The target is the HPr-rel-A system PqqD family peptide chaperone from Nitrosomonas sp.

Target sequence: MVEGFYPTQAHYSSFVEECWKTLNYGSLIIEEWDGEFTVFQPDAGKTHYLNEMSVQILIYIENNAPAALSTADICDYLVKKFQLQTDTAFPKQINKTLRRFDELGLVKQIS

Starting binder sequence: MEKITIKEFAKLLKKVFGEDDDNPFIILTIDKDKLEDDIEKSKKVLSKNKEEFFKALKKLIEAKEKGASKEEQQELMIEIRDILKKNQ

The two are predicted to dock like this:
Amino acid sequence: MVEGFYPTQAHYSSFVEECWKTLNYGSLIIEEWDGEFTVFQPDAGKTHYLNEMSVQILIYIENNAPAALSTADICDYLVKKFQLQTDTAFPKQINKTLRRFDELGLVKQIS
Amino acid sequence: MEKITIKEFAKLLKKVFGEDDDNPFIILTIDKDKLEDDIEKSKKVLSKNKEEFFKALKKLIEAKEKGASKEEQQELMIEIRDILKKNQ
Repeated sequence: MVEGFYPTQAHYSSFVEECWKTLNYGSLIIEEWDGEFTVFQPDAGKTHYLNEMSVQILIYIENNAPAALSTADICDYLVKKFQLQTDTAFPKQINKTLRRFDELGLVKQIS
Repeated sequence: MEKITIKEFAKLLKKVFGEDDDNPFIILTIDKDKLEDDIEKSKKVLSKNKEEFFKALKKLIEAKEKGASKEEQQELMIEIRDILKKNQ
């Protein structure tokens, strides 16, 4: 068995099962500043300084409501939208960002 | 006219908060309730410079809550930068 085959497939399968929805998106105050963003959550009293990719994650999830989006769906969108060259670490980075958004109350993991 | 980019401003704030930049998508998160605590701690240790900084940052966050213009927010961000320069 060739050593590289198993880890790649196992890593990707979990990212199609975890799905996300936005929380209270309509209450957010999102301001664009020359390609950078601030996001204010009135109910949480938090202000986030985000790059454009981060904001596009939130917008993409919201635009697909009421359907939830998987981490894999979000990754595919970002790769396409920003013409990214990515490796196997990219979905882990997106998962980390989504989990942080969940901790901050910007998204919720549905599955 | 003098302006500061959000990227430059977030970098200044990261130095104050000591945050690691290991998540390229979230540059910085500021929590208003934590700011209230930081103001009180700064008073207890008699740090006028830290107290001045946290109060100015709270003022910016409150301005965002009230829908302040970008011009007003720029003025507040410049004030915060100047406080930090004074204390280097």

All structures here are computed, so every effect on binding is a prediction rather than a measurement.

## Trial 1: Positions 34, 61 and 73

The binder receives Lys34Phe, Ile61Leu and Gln73Leu. Lys34 has no stable target contact, Ile61 rests against target Thr47, and Gln73 hydrogen-bonds to target Glu31 while touching Trp33. The variant is predicted to bind much more weakly than the starting design, which remains the incumbent. Its placement is uncertain, and the effects of the mutations cannot be separated.

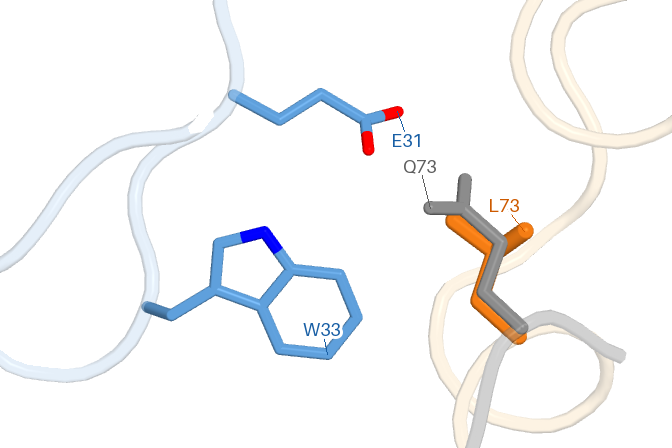
Gln73Leu near target Glu31 and Trp33, with the old side chain gray, the new one orange and target residues blue. Dashes in these pictures mark polar contacts in a single prediction; the description keeps to bonds found in a majority of the models.

## Trial 2: Position 6

Ile6Lys replaces a first-helix residue nestled against target Trp33, Glu36, Thr38 and Tyr49. Predicted affinity decreases, and the mutation is dropped. No reliable complex emerges, but a charged, flexible lysine probably suits this partly aromatic patch less well than isoleucine.

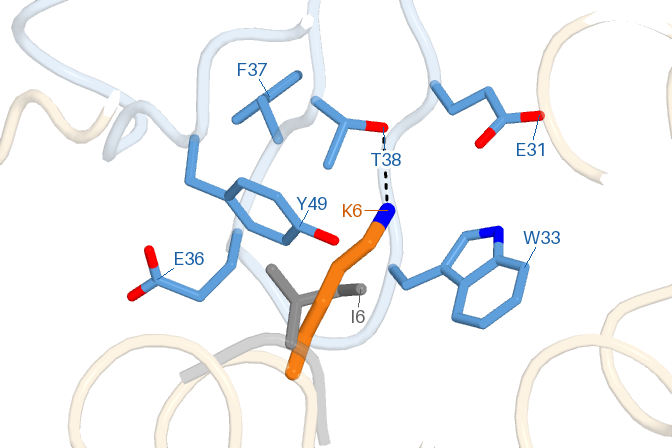
Ile6Lys with target Trp33, Glu36, Thr38 and Tyr49.

## Trial 3: Position 61

Ile61Asn puts a polar amide in the third helix, where isoleucine meets target Thr47. This design is predicted to bind more tightly and becomes the incumbent. Asn61 only grazes target Phe40 and Thr47, and salt bridges disappear between binder Asp31 and target Lys46 and between binder Lys64 and target Glu31. The contacts do not explain the gain.

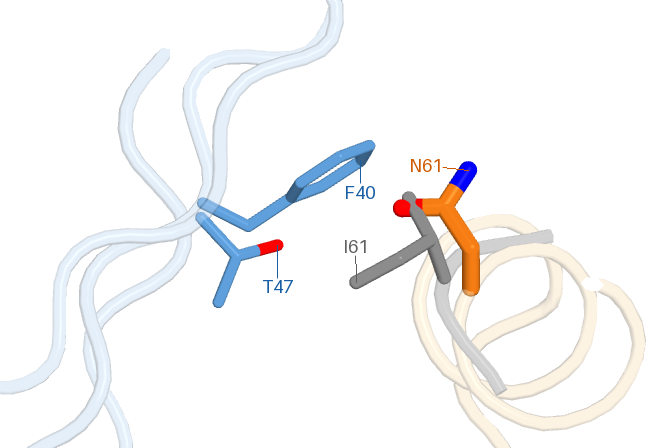
Ile61Asn beside target Phe40 and Thr47.

## Trial 4: Position 31

Asp31Glu lengthens the acidic residue that ends the binder's strand and lies against target Lys46. Predicted affinity decreases sharply, so aspartate stays. The model cannot place the variant reliably. Since charge is preserved, the short reach of aspartate may matter at this junction of strand and helix.

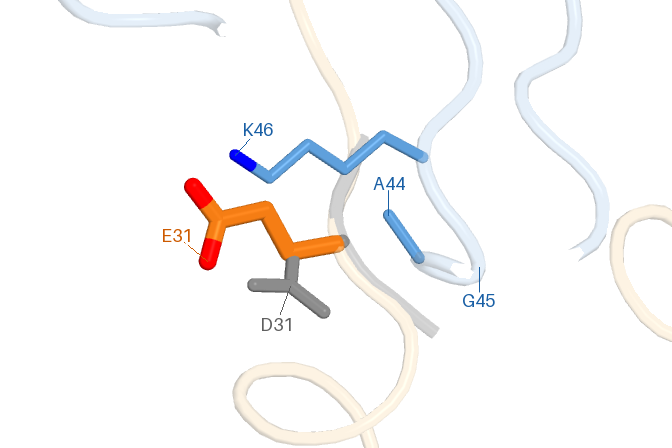
Asp31Glu near target Ala44, Gly45 and Lys46.

## Trial 5: Position 29

Thr29Pro alters a strand residue that contacts target Lys46 and His48 and hydrogen-bonds to the latter. The variant is predicted to bind much more weakly and is discarded. Its binding geometry is unresolved. Proline lacks both the hydroxyl and a backbone NH, and it likely distorts the strand that pairs with the target.

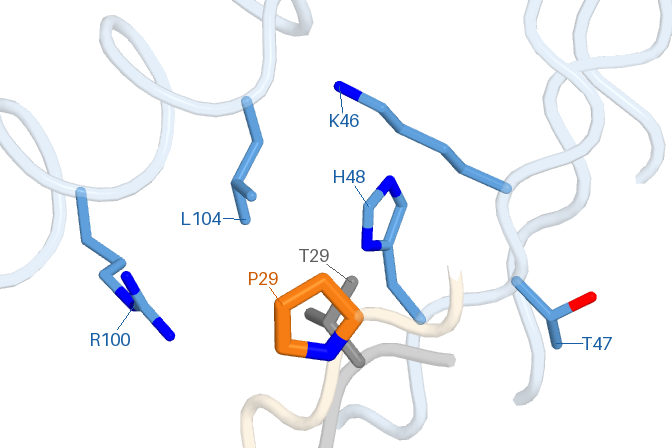
Thr29Pro with target Lys46, Thr47 and His48.

## Trial 6: Positions 24, 28 and 73

Pro24Leu, Leu28Phe and Gln73Leu are combined. The backbone of Pro24 hydrogen-bonds to target Asn51, Leu28 meets target Tyr49 through backbone pairing and packing, and Gln73 engages target Glu31 and Trp33. A large decrease in predicted affinity leaves the incumbent in place. Without a dependable structure, no single mutation can be blamed.

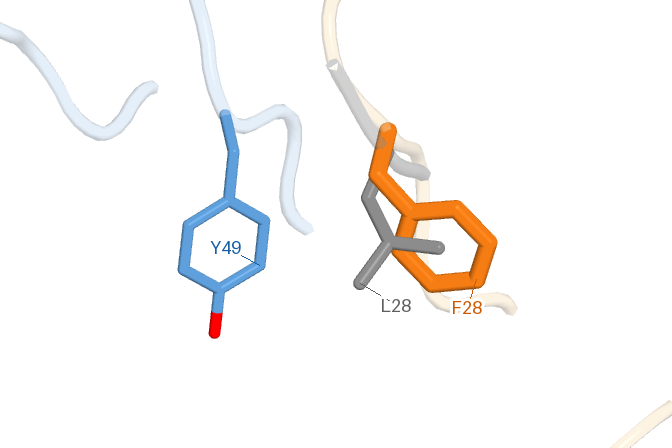
Leu28Phe beside target Tyr49.

## Trial 7: Positions 25, 26 and 74

This trial makes Phe25Leu, Ile26Val and Gln74Trp. In the binder's loop, Phe25 sits among target Met53, Ser54, Gln93, Ile94 and Thr97, with backbone hydrogen bonds to Asn51 and Ser54. Ile26 contacts target Leu50, Thr97, Arg100 and Phe101, while Gln74 brushes target Trp33.

The variant is predicted to bind far more weakly and is rejected. Its orientation is uncertain. The smaller loop side chains may underfill their pockets, although the tryptophan could also contribute.

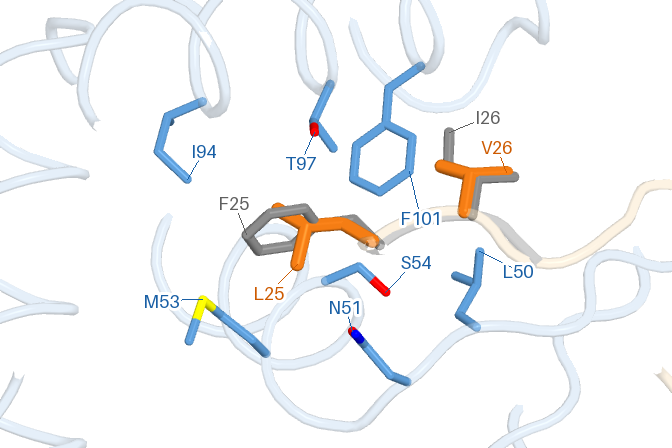
Phe25Leu and Ile26Val among target Leu50, Met53, Ile94, Thr97 and Phe101.

## Trial 8: Position 30

Ile30Ser changes a strand residue whose backbone pairs with target Thr47. Predicted affinity decreases greatly, and isoleucine is retained. No trustworthy complex is obtained. Isoleucine's branched, hydrophobic side chain may hold the strand in shape in a way serine cannot.

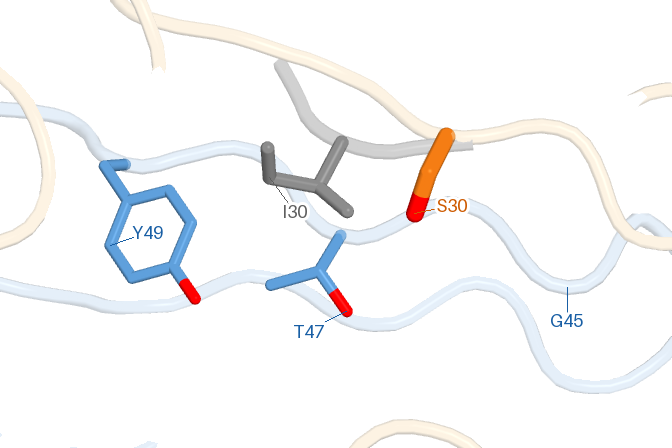
Ile30Ser near target Gly45, Thr47 and Tyr49.

## Trial 9: Position 30

Ile30Met offers a flexible hydrophobic replacement for the same isoleucine, opposite target Thr47. It is predicted to bind much more weakly, so the incumbent stands. Met30 keeps the backbone hydrogen bond and adds contact with target Tyr49, so lost contacts do not explain the result. Serine and methionine both lack branching at the beta carbon, which suggests that this strand-favoring shape matters.

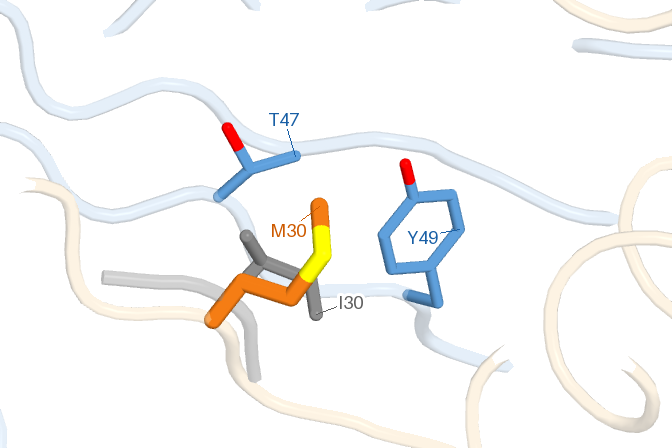
Ile30Met with target Thr47 and Tyr49.

## Trial 10: Positions 29, 70 and 73

Thr29Pro is joined by Lys70Ser and Gln73Leu. Thr29 contacts target Lys46 and His48. In the fourth helix, Lys70 and Gln73 both touch target Trp33 and hydrogen-bond to the target's Glu32 backbone and Glu31, respectively. Predicted affinity decreases steeply, and the set is dropped. The docking is unreliable, as with Thr29Pro alone, so the proline could account for the loss.

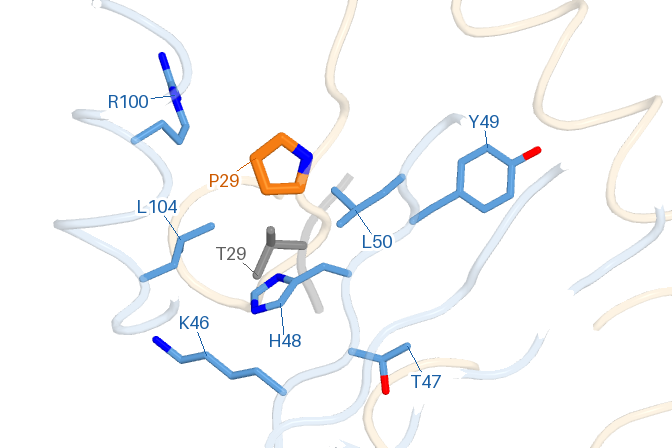
Thr29Pro near target Lys46, His48 and Tyr49.

## Trial 11: Position 6

Ile6Thr shortens the side chain facing target Trp33, Glu36, Thr38 and Tyr49. The design is predicted to bind much more weakly and is set aside, with no well-defined complex. Threonine keeps the branching but adds a hydroxyl, so, as with lysine, the likely cost is lost hydrophobic packing.

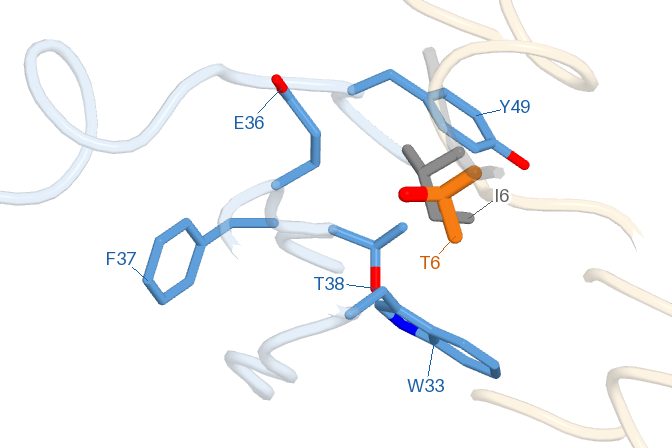
Ile6Thr against target Trp33, Glu36, Thr38 and Tyr49.

## Trial 12: Position 32

Lys32Glu reverses the charge at the start of the second helix, where lysine touches target Gly45 and pairs with its backbone. Predicted affinity is essentially unchanged, and the incumbent keeps lysine. Glu32 preserves both interactions, suggesting that this position works mainly through its backbone.

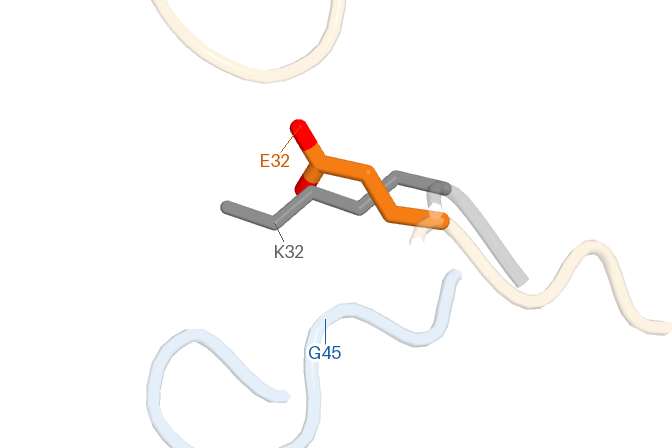
Lys32Glu next to target Gly45.

## Trial 13: Positions 6, 27 and 60

The mutations are Ile6Val, Ile27Ala and Leu60Trp. Ile6 contacts target Trp33, Glu36, Thr38 and Tyr49. Ile27 lies against target Tyr49 and pairs with its backbone, while Leu60 only skims that tyrosine. The combination is predicted to bind more weakly and is not kept.

Val6 retains only target Trp33 and Tyr49, and Ala27 keeps just the backbone bond. Trp60 reaches target Thr47, and binder Asn61 gains hydrogen bonds to target Gly45 and Thr47. Reduced packing may outweigh these additions, though no mutation is isolated.

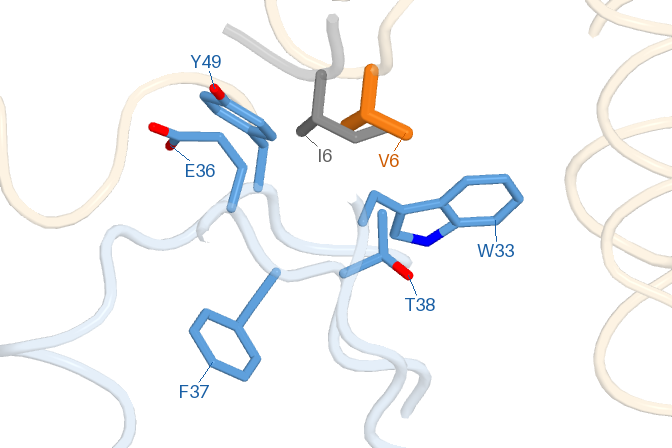
Ile6Val with target Trp33, Glu36, Thr38 and Tyr49.

## Trial 14: Position 28

Leu28Tyr introduces a phenol where leucine pairs with and leans against target Tyr49. Predicted affinity decreases substantially, so leucine stays. Tyr28 keeps the backbone bond but loses the packing, while binder Ile30 now touches target Tyr49. The polar hydroxyl may be hard to accommodate here.

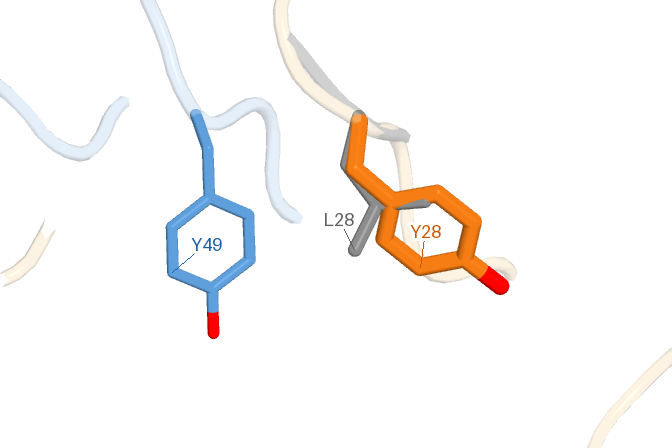
Leu28Tyr beside target Tyr49.

## Trial 15: Positions 6, 23 and 25

Ile6Phe, Asn23Tyr and Phe25Tyr are made together. Ile6 occupies the patch around target Trp33 and Tyr49, Asn23 grazes target Thr97, and Phe25 fills the pocket by target Met53 and Ile94. The variant is predicted to bind much more weakly and is rejected.

Phe6 keeps the same partners, and Tyr23 reaches target Lys96 and Arg100. Tyr25 stays in the pocket but loses backbone pairing with target Asn51. Crowding or a buried hydroxyl could be responsible, but the contacts do not single out a cause.

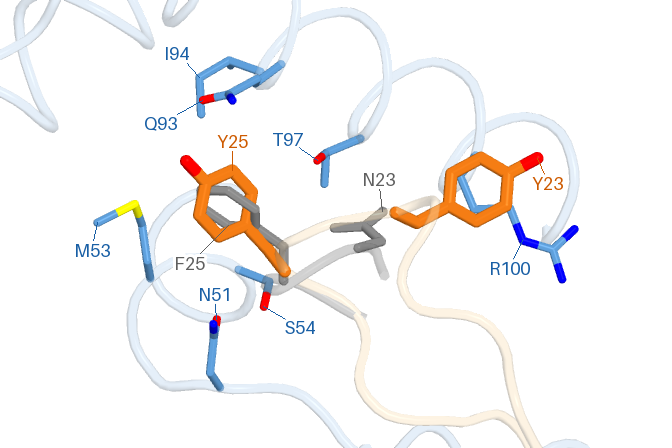
Phe25Tyr and Asn23Tyr near target Asn51, Met53, Ile94, Thr97 and Arg100.

## Trial 16: Positions 6, 73 and 74

Ile6Tyr, Gln73Lys and Gln74Arg all alter residues near target Trp33. Ile6 also contacts target Glu36, Thr38 and Tyr49, Gln73 hydrogen-bonds to target Glu31, and Gln74 touches the tryptophan only lightly. A large decrease in predicted affinity rules out the set. The arrangement is uncertain, and the bulky tyrosine's effect cannot be separated from that of the added positive charges.

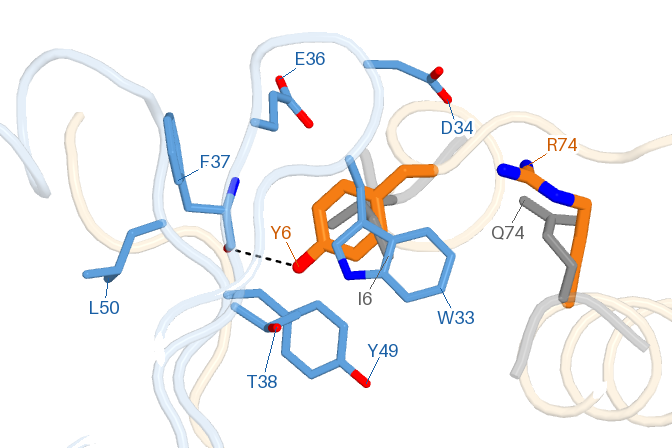
Ile6Tyr and Gln74Arg around target Trp33, Glu36, Thr38 and Tyr49.

## Trial 17: Position 23

Asn23Asp adds a negative charge to a loop residue in marginal contact with target Thr97. Predicted affinity increases, making this the new incumbent. Asp23 hydrogen-bonds to target Gln93, and binder Phe25 gains packing with target Asn51. The carboxylate may help settle the loop, perhaps aided by the positive charge of nearby target Lys96.

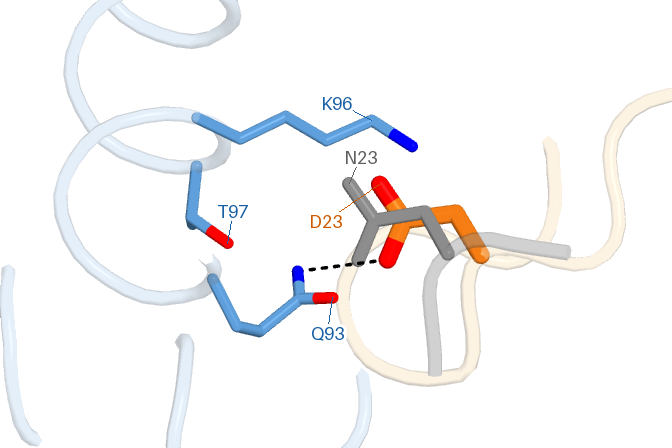
Asn23Asp with target Gln93, Lys96 and Thr97.

## Trial 18: Positions 27, 46 and 64

Ile27Leu, Leu46Ser and Lys64Ile are introduced. Ile27 pairs with and contacts target Tyr49, Leu46 lies in a loop without lasting target contact, and Lys64 rests on target Phe40 and Thr47. The design is predicted to bind more tightly, and all three mutations enter the incumbent.

Leu27 keeps its interactions and also reaches target Leu50. Ile64 lies against target Thr38 and Thr47, while Ser46 makes no persistent contact. The first helix loses some packing, including that of binder Ile6 with target Thr38. Better hydrophobic fit at positions 27 and 64 is plausible, but the credit cannot be divided.

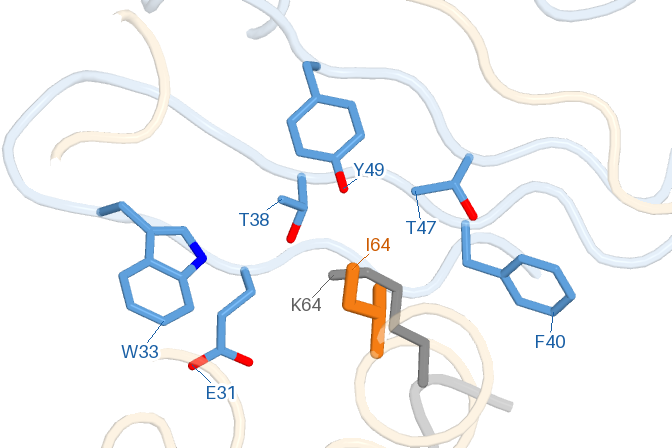
Lys64Ile near target Thr38, Phe40 and Thr47.

## Trial 19: Position 28

Leu28Phe, now alone, replaces the leucine that pairs with and rests against target Tyr49. The variant is predicted to bind about as tightly as the incumbent, which is retained. Phe28 preserves both interactions, and binder Ile30 gains contact with target Tyr49. This suggests that the hydroxyl, more than the ring, hampered Leu28Tyr, although the two were tested in different incumbents.

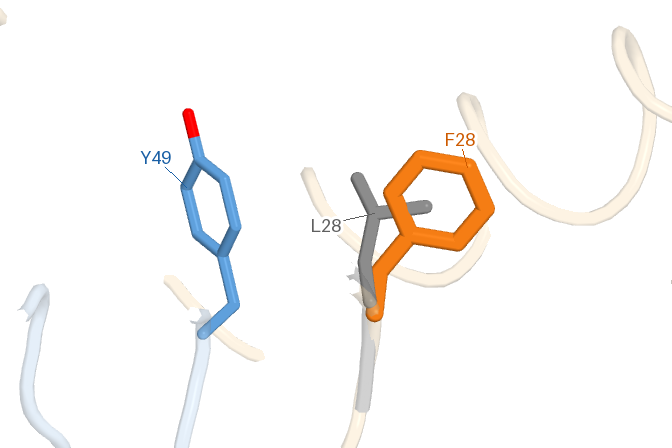
Leu28Phe against target Tyr49.

## The final design and what the target favors

The best design comes from trial 18 and carries Asn23Asp, Ile27Leu, Leu46Ser, Ile61Asn and Lys64Ile. It is predicted to bind much more tightly than the start, with a confidently modeled interface.

Final binder sequence: MEKITIKEFAKLLKKVFGEDDDDPFILLTIDKDKLEDDIEKSKKVSSKNKEEFFKALKKLNEAIEKGASKEEQQELMIEIRDILKKNQ

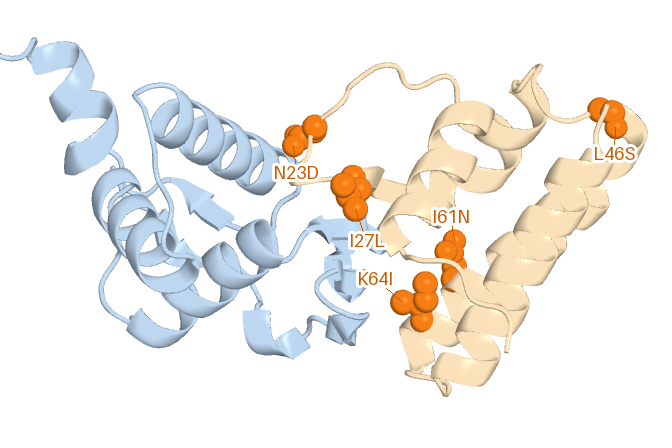
The final complex, with the target pale blue, the binder pale orange and side chains that differ from the start as orange spheres.

The predictions favor a binder whose residues 27 to 32 pair with the target's backbone at Tyr49, Thr47 and Gly45. Along this stretch of the binder, they support leucine at 27, leucine or phenylalanine at 28, threonine at 29, beta-branched isoleucine at 30 and short, acidic aspartate at 31. Position 32 accepts either lysine or glutamate.

Hydrophobic packing flanks the strand. Binder Phe25 and Ile26 fill pockets against the target's helices, Ile6 covers target Trp33 and Tyr49, and Ile64 meets target Thr38 and Thr47. The binder's fourth helix also rests on target Trp33. Evidence for the preferred side chains at binder positions 25, 26, 27 and 64 comes only from combined mutations. Small polar residues are favored at the binder's margins, namely Asp23 and Asn61, although neither keeps a steady contact in the final model.

The predictions argue against lysine or threonine at binder position 6, tyrosine at 28, proline at 29, serine or methionine at 30, and glutamate at 31. They favor preserving the strand's shape and its close nonpolar fit over simply adding contacts.